A nanobody against Pcc1, variant by variant

The starting design is a 116-residue nanobody that sits on a mostly helical face of transcription factor Pcc1 from unclassified Candidatus Altiarchaeales. Among its binding loops, CDR1 places Leu32 against the target's Ala36, Cys86 and Leu89, CDR2 lies along target Glu31 to Ala36, and CDR3 sets Leu98 among target residues including Ile37, Trp82 and Met85. All structures and outcomes here are computed, and none has been measured.

Target sequence: MDQKKTDATQNGNCEMNYLDVDIHVPSEVAEVCYRAIEMETKSRALHRSKITLSHTRNLLSLRIIAKDLTALRGSMNTYLRWIGMCLNLTKD

Starting nanobody: QLQLVESGGGLVQAGGSMRLSCAASGSLSTYLAGWHRQAPGKQRELVAAIDSGVTGYDDSVKGRFTISRDNTKNTVYLQMNSLKVEDTAVYYCARATLGDNPRLYWGQGTQVTVSS

In silico complex, binder last:
Amino acid sequence: MDQKKTDATQNGNCEMNYLDVDIHVPSEVAEVCYRAIEMETKSRALHRSKITLSHTRNLLSLRIIAKDLTALRGSMNTYLRWIGMCLNLTKD
Amino acid sequence: QLQLVESGGGLVQAGGSMRLSCAASGSLSTYLAGWHRQAPGKQRELVAAIDSGVTGYDDSVKGRFTISRDNTKNTVYLQMNSLKVEDTAVYYCARATLGDNPRLYWGQGTQVTVSS
Repeated sequence: MDQKKTDATQNGNCEMNYLDVDIHVPSEVAEVCYRAIEMETKSRALHRSKITLSHTRNLLSLRIIAKDLTALRGSMNTYLRWIGMCLNLTKD
Repeated sequence: QLQLVESGGGLVQAGGSMRLSCAASGSLSTYLAGWHRQAPGKQRELVAAIDSGVTGYDDSVKGRFTISRDNTKNTVYLQMNSLKVEDTAVYYCARATLGDNPRLYWGQGTQVTVSS
């Protein structure tokens, strides 16, 4: 769970679940990470979730909209793992 | 398993240029790539990263270093121009893959020494 606690409770379609996550990243890798994850998203048909990814110089923003909690959790786990791997490229 | 091999390092005078190469033993269709460096007594730091033509650079090398890749040769390059003594380090290439099982691969490193 990242710092956007308040957004997780605000949008209301009672049949839809969503998650908004903002992750602070080093500015030198934000666009590269965005591109890598965008490309992987396009190569995979995610029938149970809608994914929106955007970035600024030092922030990756992820929105996941899913019809049920299982789909939401699955997509969240996948994307956080991908973001984590991109960030590991910046470490030893 | 993927193996990365760096080459092109050595001794160069300040103000000079050098190109590093990072060849992969296996084929990956998509991956992020980066170059890191570690100077004596310092922590390893990211110098440059690339994915599908999008690049990012540490501020200390912007305008002097260029990362690029040639998919037909499974090779990633670092062109280093206007070299400074503080660029002296061991340079490591890295690649990260996404998908169901994300992986991070490192090369063994190549020494770059910039003399005044």

Numbering is sequential along each chain, and all mutations are in the binder.

The first variant combines I50M and V54A in CDR2. Ile50 grazes target Val32, while Val54 rests on target Glu31, Val32 and Arg35. Predicted affinity improves, and both mutations are kept. Ala54 gives up Arg35, and binder Asp51 now meets Val32 and Arg35, so the smaller side chain may let its neighbour settle closer.

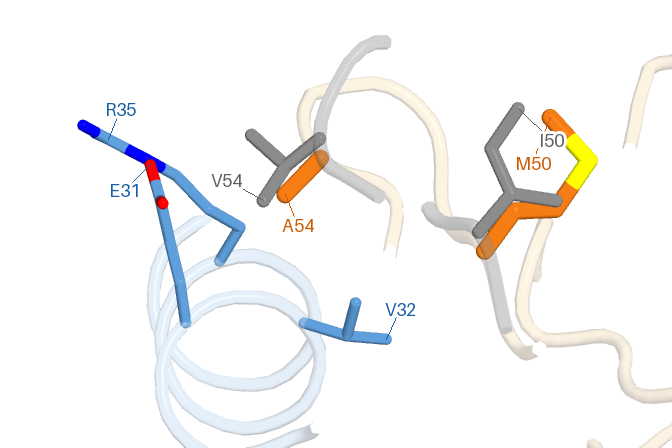
V54A and I50M beside target Glu31, Val32 and Arg35, with old side chains gray, new ones orange and target residues blue. The close-ups each come from a single predicted structure, whose polar contacts are dashed; the text goes by what most predictions agree on, which may be fewer bonds.

Next come L32Y and Y57F. Leu32 touches target Ala36, Cys86 and Leu89, and Tyr57 in CDR2 brushes target Glu28. Swapped into the best design so far, the pair severely impairs predicted binding. No reliable pose emerges, perhaps because tyrosine is too bulky and polar for leucine's hydrophobic site.

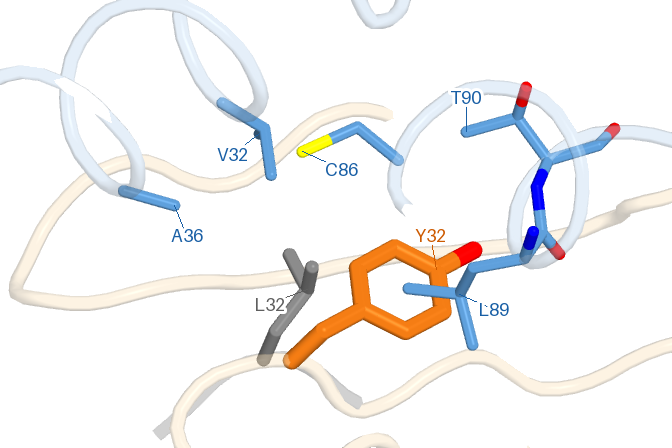
L32Y laid onto the earlier pose, near target Ala36, Cys86 and Leu89.

D51N, A54G and G99S arrive together. Asp51 hydrogen-bonds to the backbone of target Ala36, Ala54 meets target Glu31 and Val32, and the backbone of Gly99 in CDR3 bonds to target Glu40 and Trp82. The predicted outcome is a large loss of affinity. The nanobody sits differently, with Asn51 and Gly54 near target Ser43 and Ser99 lacking a steady partner. Disturbing both loops may undo the original fit.

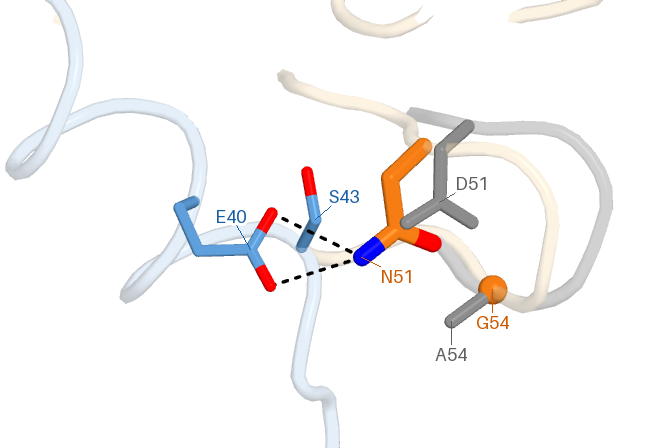
D51N and A54G near target Glu40 and Ser43, with the old binder laid onto the new pose.

D58I removes a CDR2 negative charge near target Glu28, and R95K changes a CDR3 residue that skims target Leu89. Modelled affinity decreases sharply relative to the best design so far. The binder cannot be placed with confidence, and the old contacts do not explain why.

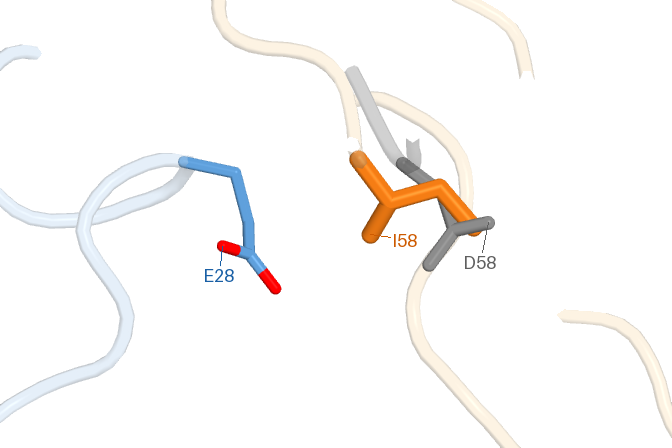
D58I beside target Glu28.

S52V in CDR2 and T97L in CDR3 alter residues that only brush target Met39 and Met85, respectively. They are predicted to leave a poorer binder. Val52 grazes target Arg35, Leu97 stays marginal, and binder Asp51 loses target Val32. The added hydrophobic bulk apparently finds little to cover.

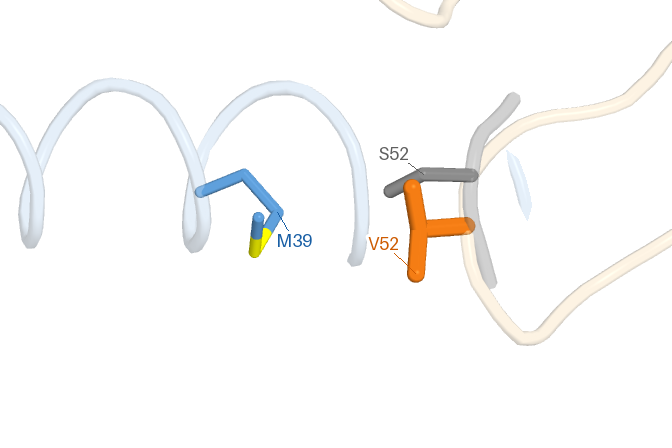
S52V beside target Met39.

D51A removes the side chain bonded to the backbone of target Ala36, while A54V restores valine beside target Glu31 and Val32. Computed affinity improves, and both are carried forward. Ala51 still lies against target Val32, Arg35 and Ala36, and Val54 regains Arg35. Binder Tyr31 and Ala94 pick up target Glu40 and Leu89, respectively. Burying aspartate's charge may have cost more than its hydrogen bond repaid.

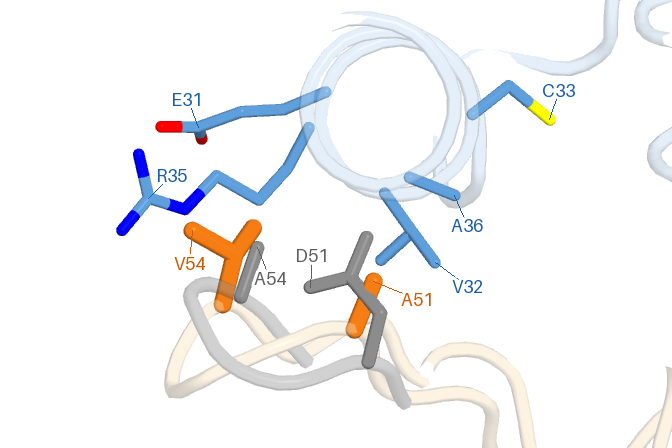
D51A and A54V with target Glu31, Val32, Arg35 and Ala36.

Y31H, A94W and G99W follow. Tyr31 in CDR1 touches target Met39 and Glu40, Ala94 in CDR3 touches target Leu89, and Gly99 bonds to target Glu40 and Trp82. Together they greatly impair modelled binding. Both tryptophans keep the old contacts, but His31 loses Glu40, and binder Leu32, Leu46 and Leu104 all lose some packing. The large rings may prop the surfaces apart.

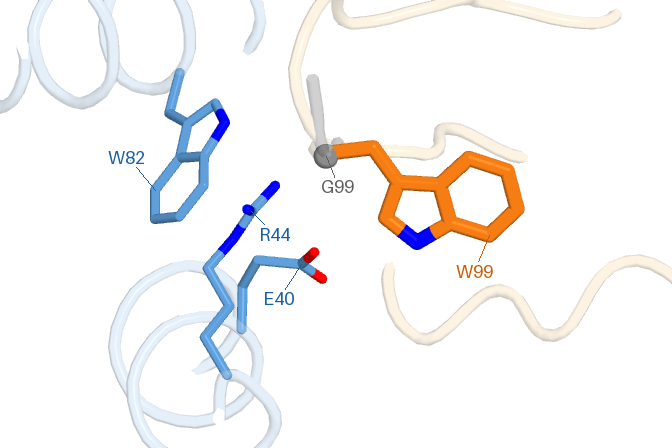
G99W with target Glu40, Arg44 and Trp82.

G99K changes the same glycine, and P102I replaces a CDR3 proline lying on target Arg81 and Met85. The prediction is a large loss of affinity, with no dependable pose. Glycine permits unusual backbone angles and proline restricts them, so the loop may lose its shape.

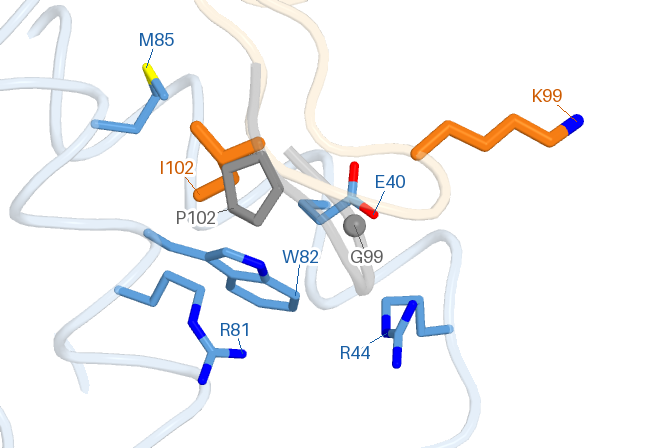
P102I and G99K laid onto the earlier pose, near target Glu40, Arg81, Trp82 and Met85.

P102Y revisits that proline alongside R103K, whose arginine skims target Met85. Expected affinity falls steeply against the best design so far. Again no pose is convincing, which suggests the proline matters even with Gly99 intact, although R103K may contribute.

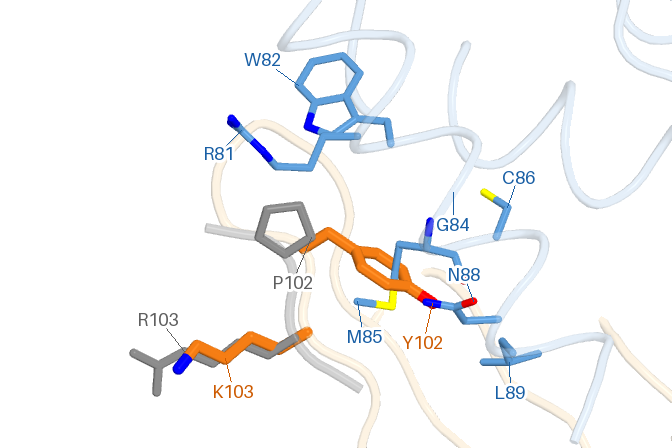
P102Y and R103K laid onto the earlier pose, near target Arg81 and Met85.

S52R, T55P and G56F all lie in CDR2. Ser52 now rests on target Arg35, Thr55 grazes target Val32, and Gly56 grazes target Glu28 and Val32. The result is predicted to be a much poorer binder. Arg52 reaches target Met39 and Phe56 covers Glu28 and Val32, but binder Val54 loses Val32. Adding proline and removing glycine may distort the loop.

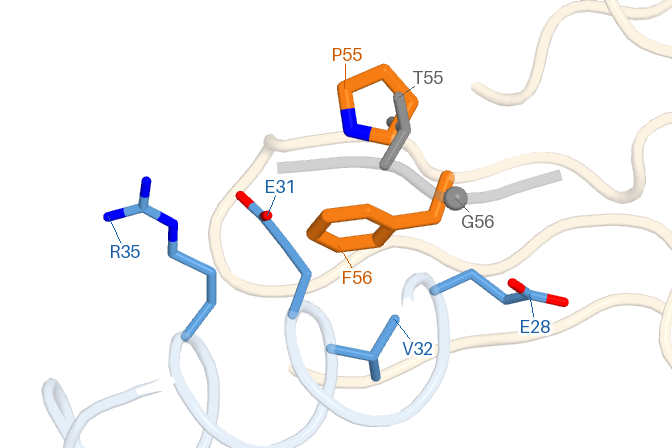
G56F and T55P with target Glu28, Glu31, Val32 and Arg35.

In CDR3, G99E, R103F and L104I change the glycine bonded to target Glu40 and Trp82, the arginine near target Met85, and a leucine on target Met85, Asn88 and Leu89. Predicted affinity is greatly reduced. Ile104 keeps its partners, but Glu99 loses the bond to Glu40, plausibly because the two acids repel.

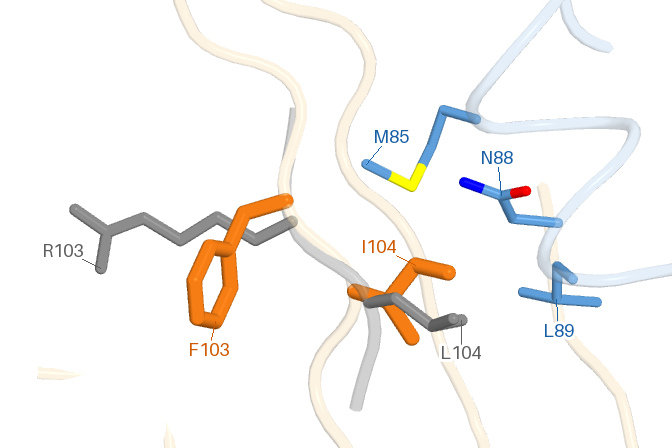
L104I and R103F with target Met85, Asn88 and Leu89.

L104I returns with V54A, which shortens the valine on target Glu31, Val32 and Arg35. The pair hardly alters predicted binding and is not kept. Ala54 holds the same partners, while Ile104 loses target Asn88. Both positions seem to tolerate modest hydrophobic swaps, which points to G99E or R103F for the previous loss.

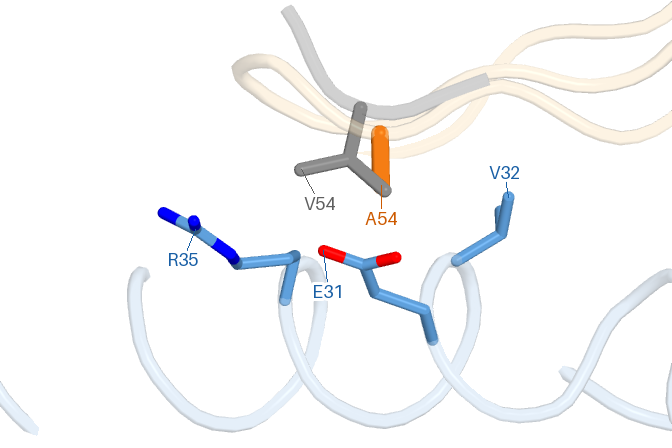
V54A with target Glu31, Val32 and Arg35.

The next variant carries S29P, M50I and S52Y. Ser29 in CDR1 has no steady contact, Met50 grazes target Val32, and Ser52 touches target Arg35. The predicted outcome is a gain of affinity, and all three are kept. Tyr52 spreads over target Arg35, Ala36 and Met39, although binder Tyr31 leaves target Met39 and Glu40, and Ala51 leaves Arg35. Pro29 and Ile50 add no contacts, so the ring lying along the helix is a plausible cause, though it is not tested alone.

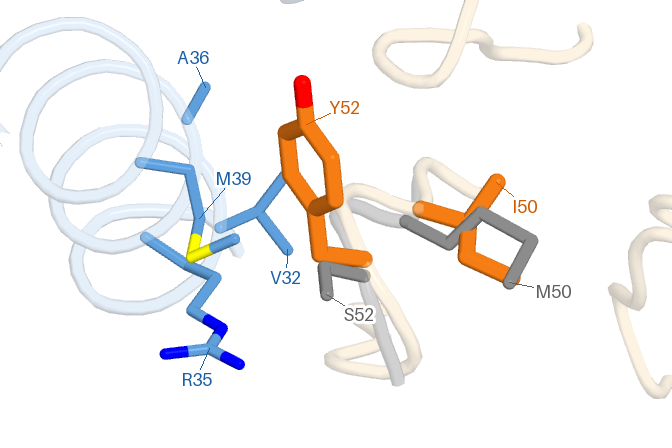
S52Y and M50I with target Val32, Arg35, Ala36 and Met39.

A33S and A94I both sit by target Leu89, which Ala33 in CDR1 brushes and Ala94 presses against. Computed affinity decreases sharply from the new best design so far. Ile94 still meets Leu89, while Ser33 has no stable contact. As with tryptophan earlier, position 94 may lack room for a larger side chain.

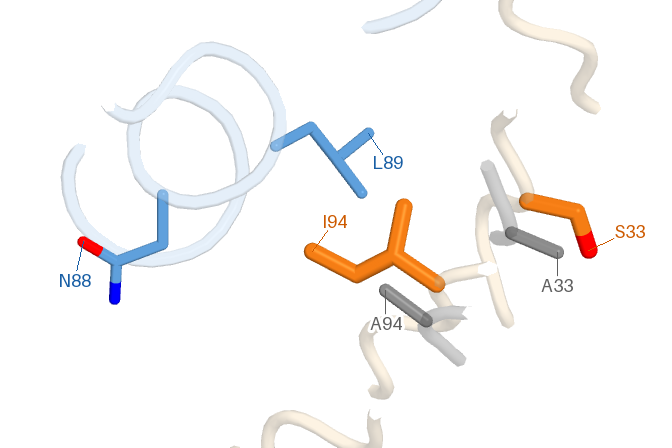
A94I and A33S with target Asn88 and Leu89.

A51W and P102Y replace the alanine on target Val32 and Ala36 and the proline on target Arg81 and Met85. They are predicted to make a far poorer binder, with no settled pose. Tryptophan probably crowds the helix, but P102Y appeared in an earlier large loss and could suffice.

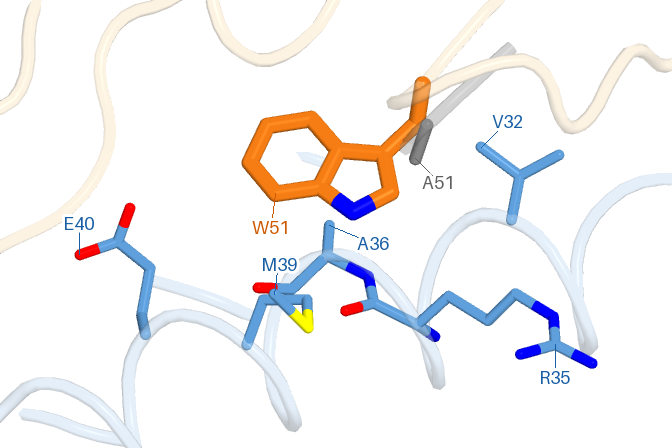
A51W with target Val32, Arg35, Ala36 and Met39.

L32R, Y57T and L104T change the two leucines that share target Leu89, plus the tyrosine skimming target Glu28. Modelled affinity is greatly reduced, and the pose is uncertain. Charged or polar groups likely suit this hydrophobic patch poorly.

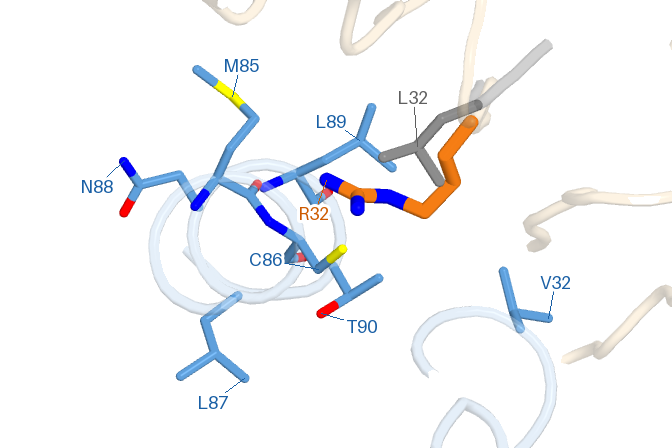
L32R laid onto the earlier pose, near target Val32, Cys86 and Leu89.

A33F and T55M alter light contacts with target Leu89 and Val32, while G99R replaces the glycine bonded to target Glu40 and Trp82. Placed in the best design so far, they severely impair predicted binding. No trustworthy pose results. Arginine could in principle pair with Glu40, but crowding or altered loop shape may outweigh that.

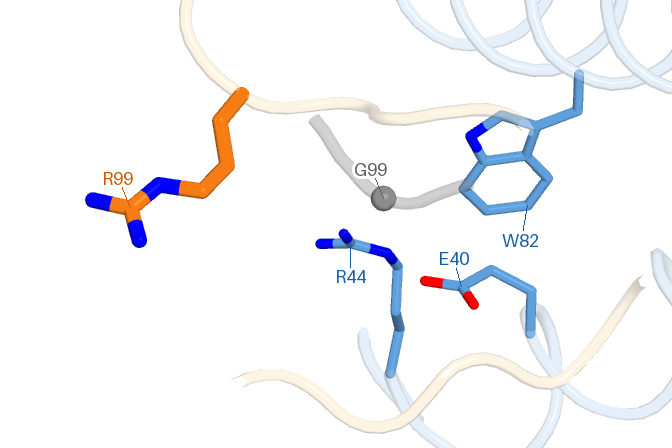
G99R laid onto the earlier pose, near target Glu40, Arg44 and Trp82.

A33M and V54T change the alanine near target Leu89 and the valine on target Glu31, Val32 and Arg35. The prediction is a loss of affinity. Thr54 adds a hydrogen bond to Arg35, Met33 stays marginal, and binder Tyr52 loses target Ala36. The new bond may not repay the disturbed packing.

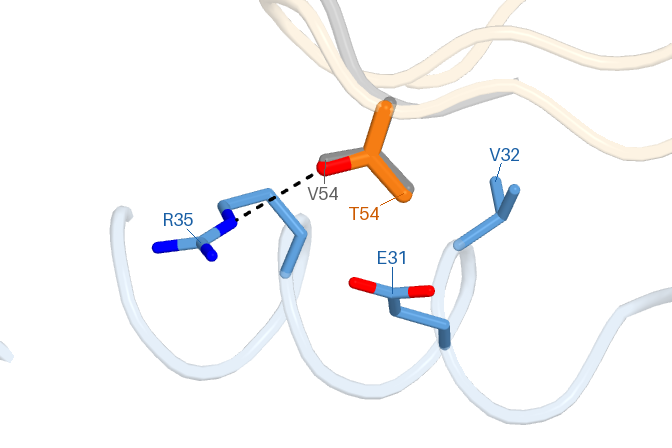
V54T with target Glu31, Val32 and Arg35.

A33S and G34R alter neighbouring CDR1 residues that graze target Leu89. Expected affinity drops far below that of the best design so far. Ser33 loses its contact and Arg34 lies against Leu89, probably a costly setting for a large, charged side chain.

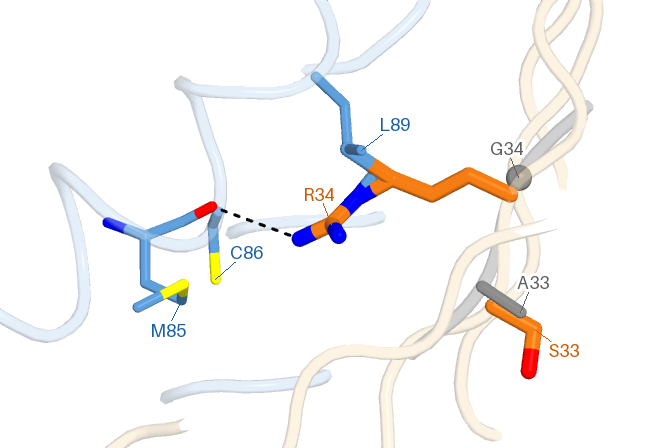
G34R and A33S with target Met85, Cys86 and Leu89.

The best design overall is the variant that introduces S29P, M50I and S52Y. With positions 50 and 54 back at their original residues, it differs from the start by S29P, D51A and S52Y. It is predicted to bind far better than the start, through a confidently modelled interface.

Final nanobody: QLQLVESGGGLVQAGGSMRLSCAASGSLPTYLAGWHRQAPGKQRELVAAIAYGVTGYDDSVKGRFTISRDNTKNTVYLQMNSLKVEDTAVYYCARATLGDNPRLYWGQGTQVTVSS

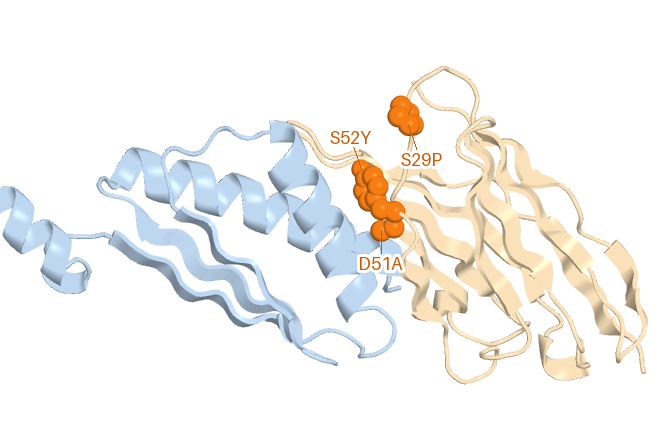
The final complex, with the target pale blue, the binder pale orange and side chains that differ from the start as orange spheres.

The predictions favor a hydrophobic centre, with binder Leu32, Leu98 and Leu104 covering the target surface around Ala36, Trp82, Met85 and Leu89. In CDR2 they favor a small, uncharged residue at 51, tyrosine at 52 and a small hydrophobic residue at 54. In CDR3 they favor keeping Gly99 for its backbone bonds to target Glu40 and Trp82, and Pro102 against target Arg81 and Met85. Binder Asp100 forms a salt bridge with target Arg44, and binder His36 bonds to the backbone of target Leu89, though neither is varied.

The changes to avoid are polar or charged replacements for binder Leu32, added bulk at 33, 34, 51 or 94, and any substitute for Gly99 or Pro102. Because every variant combines mutations, these preferences are inferred from patterns across the series.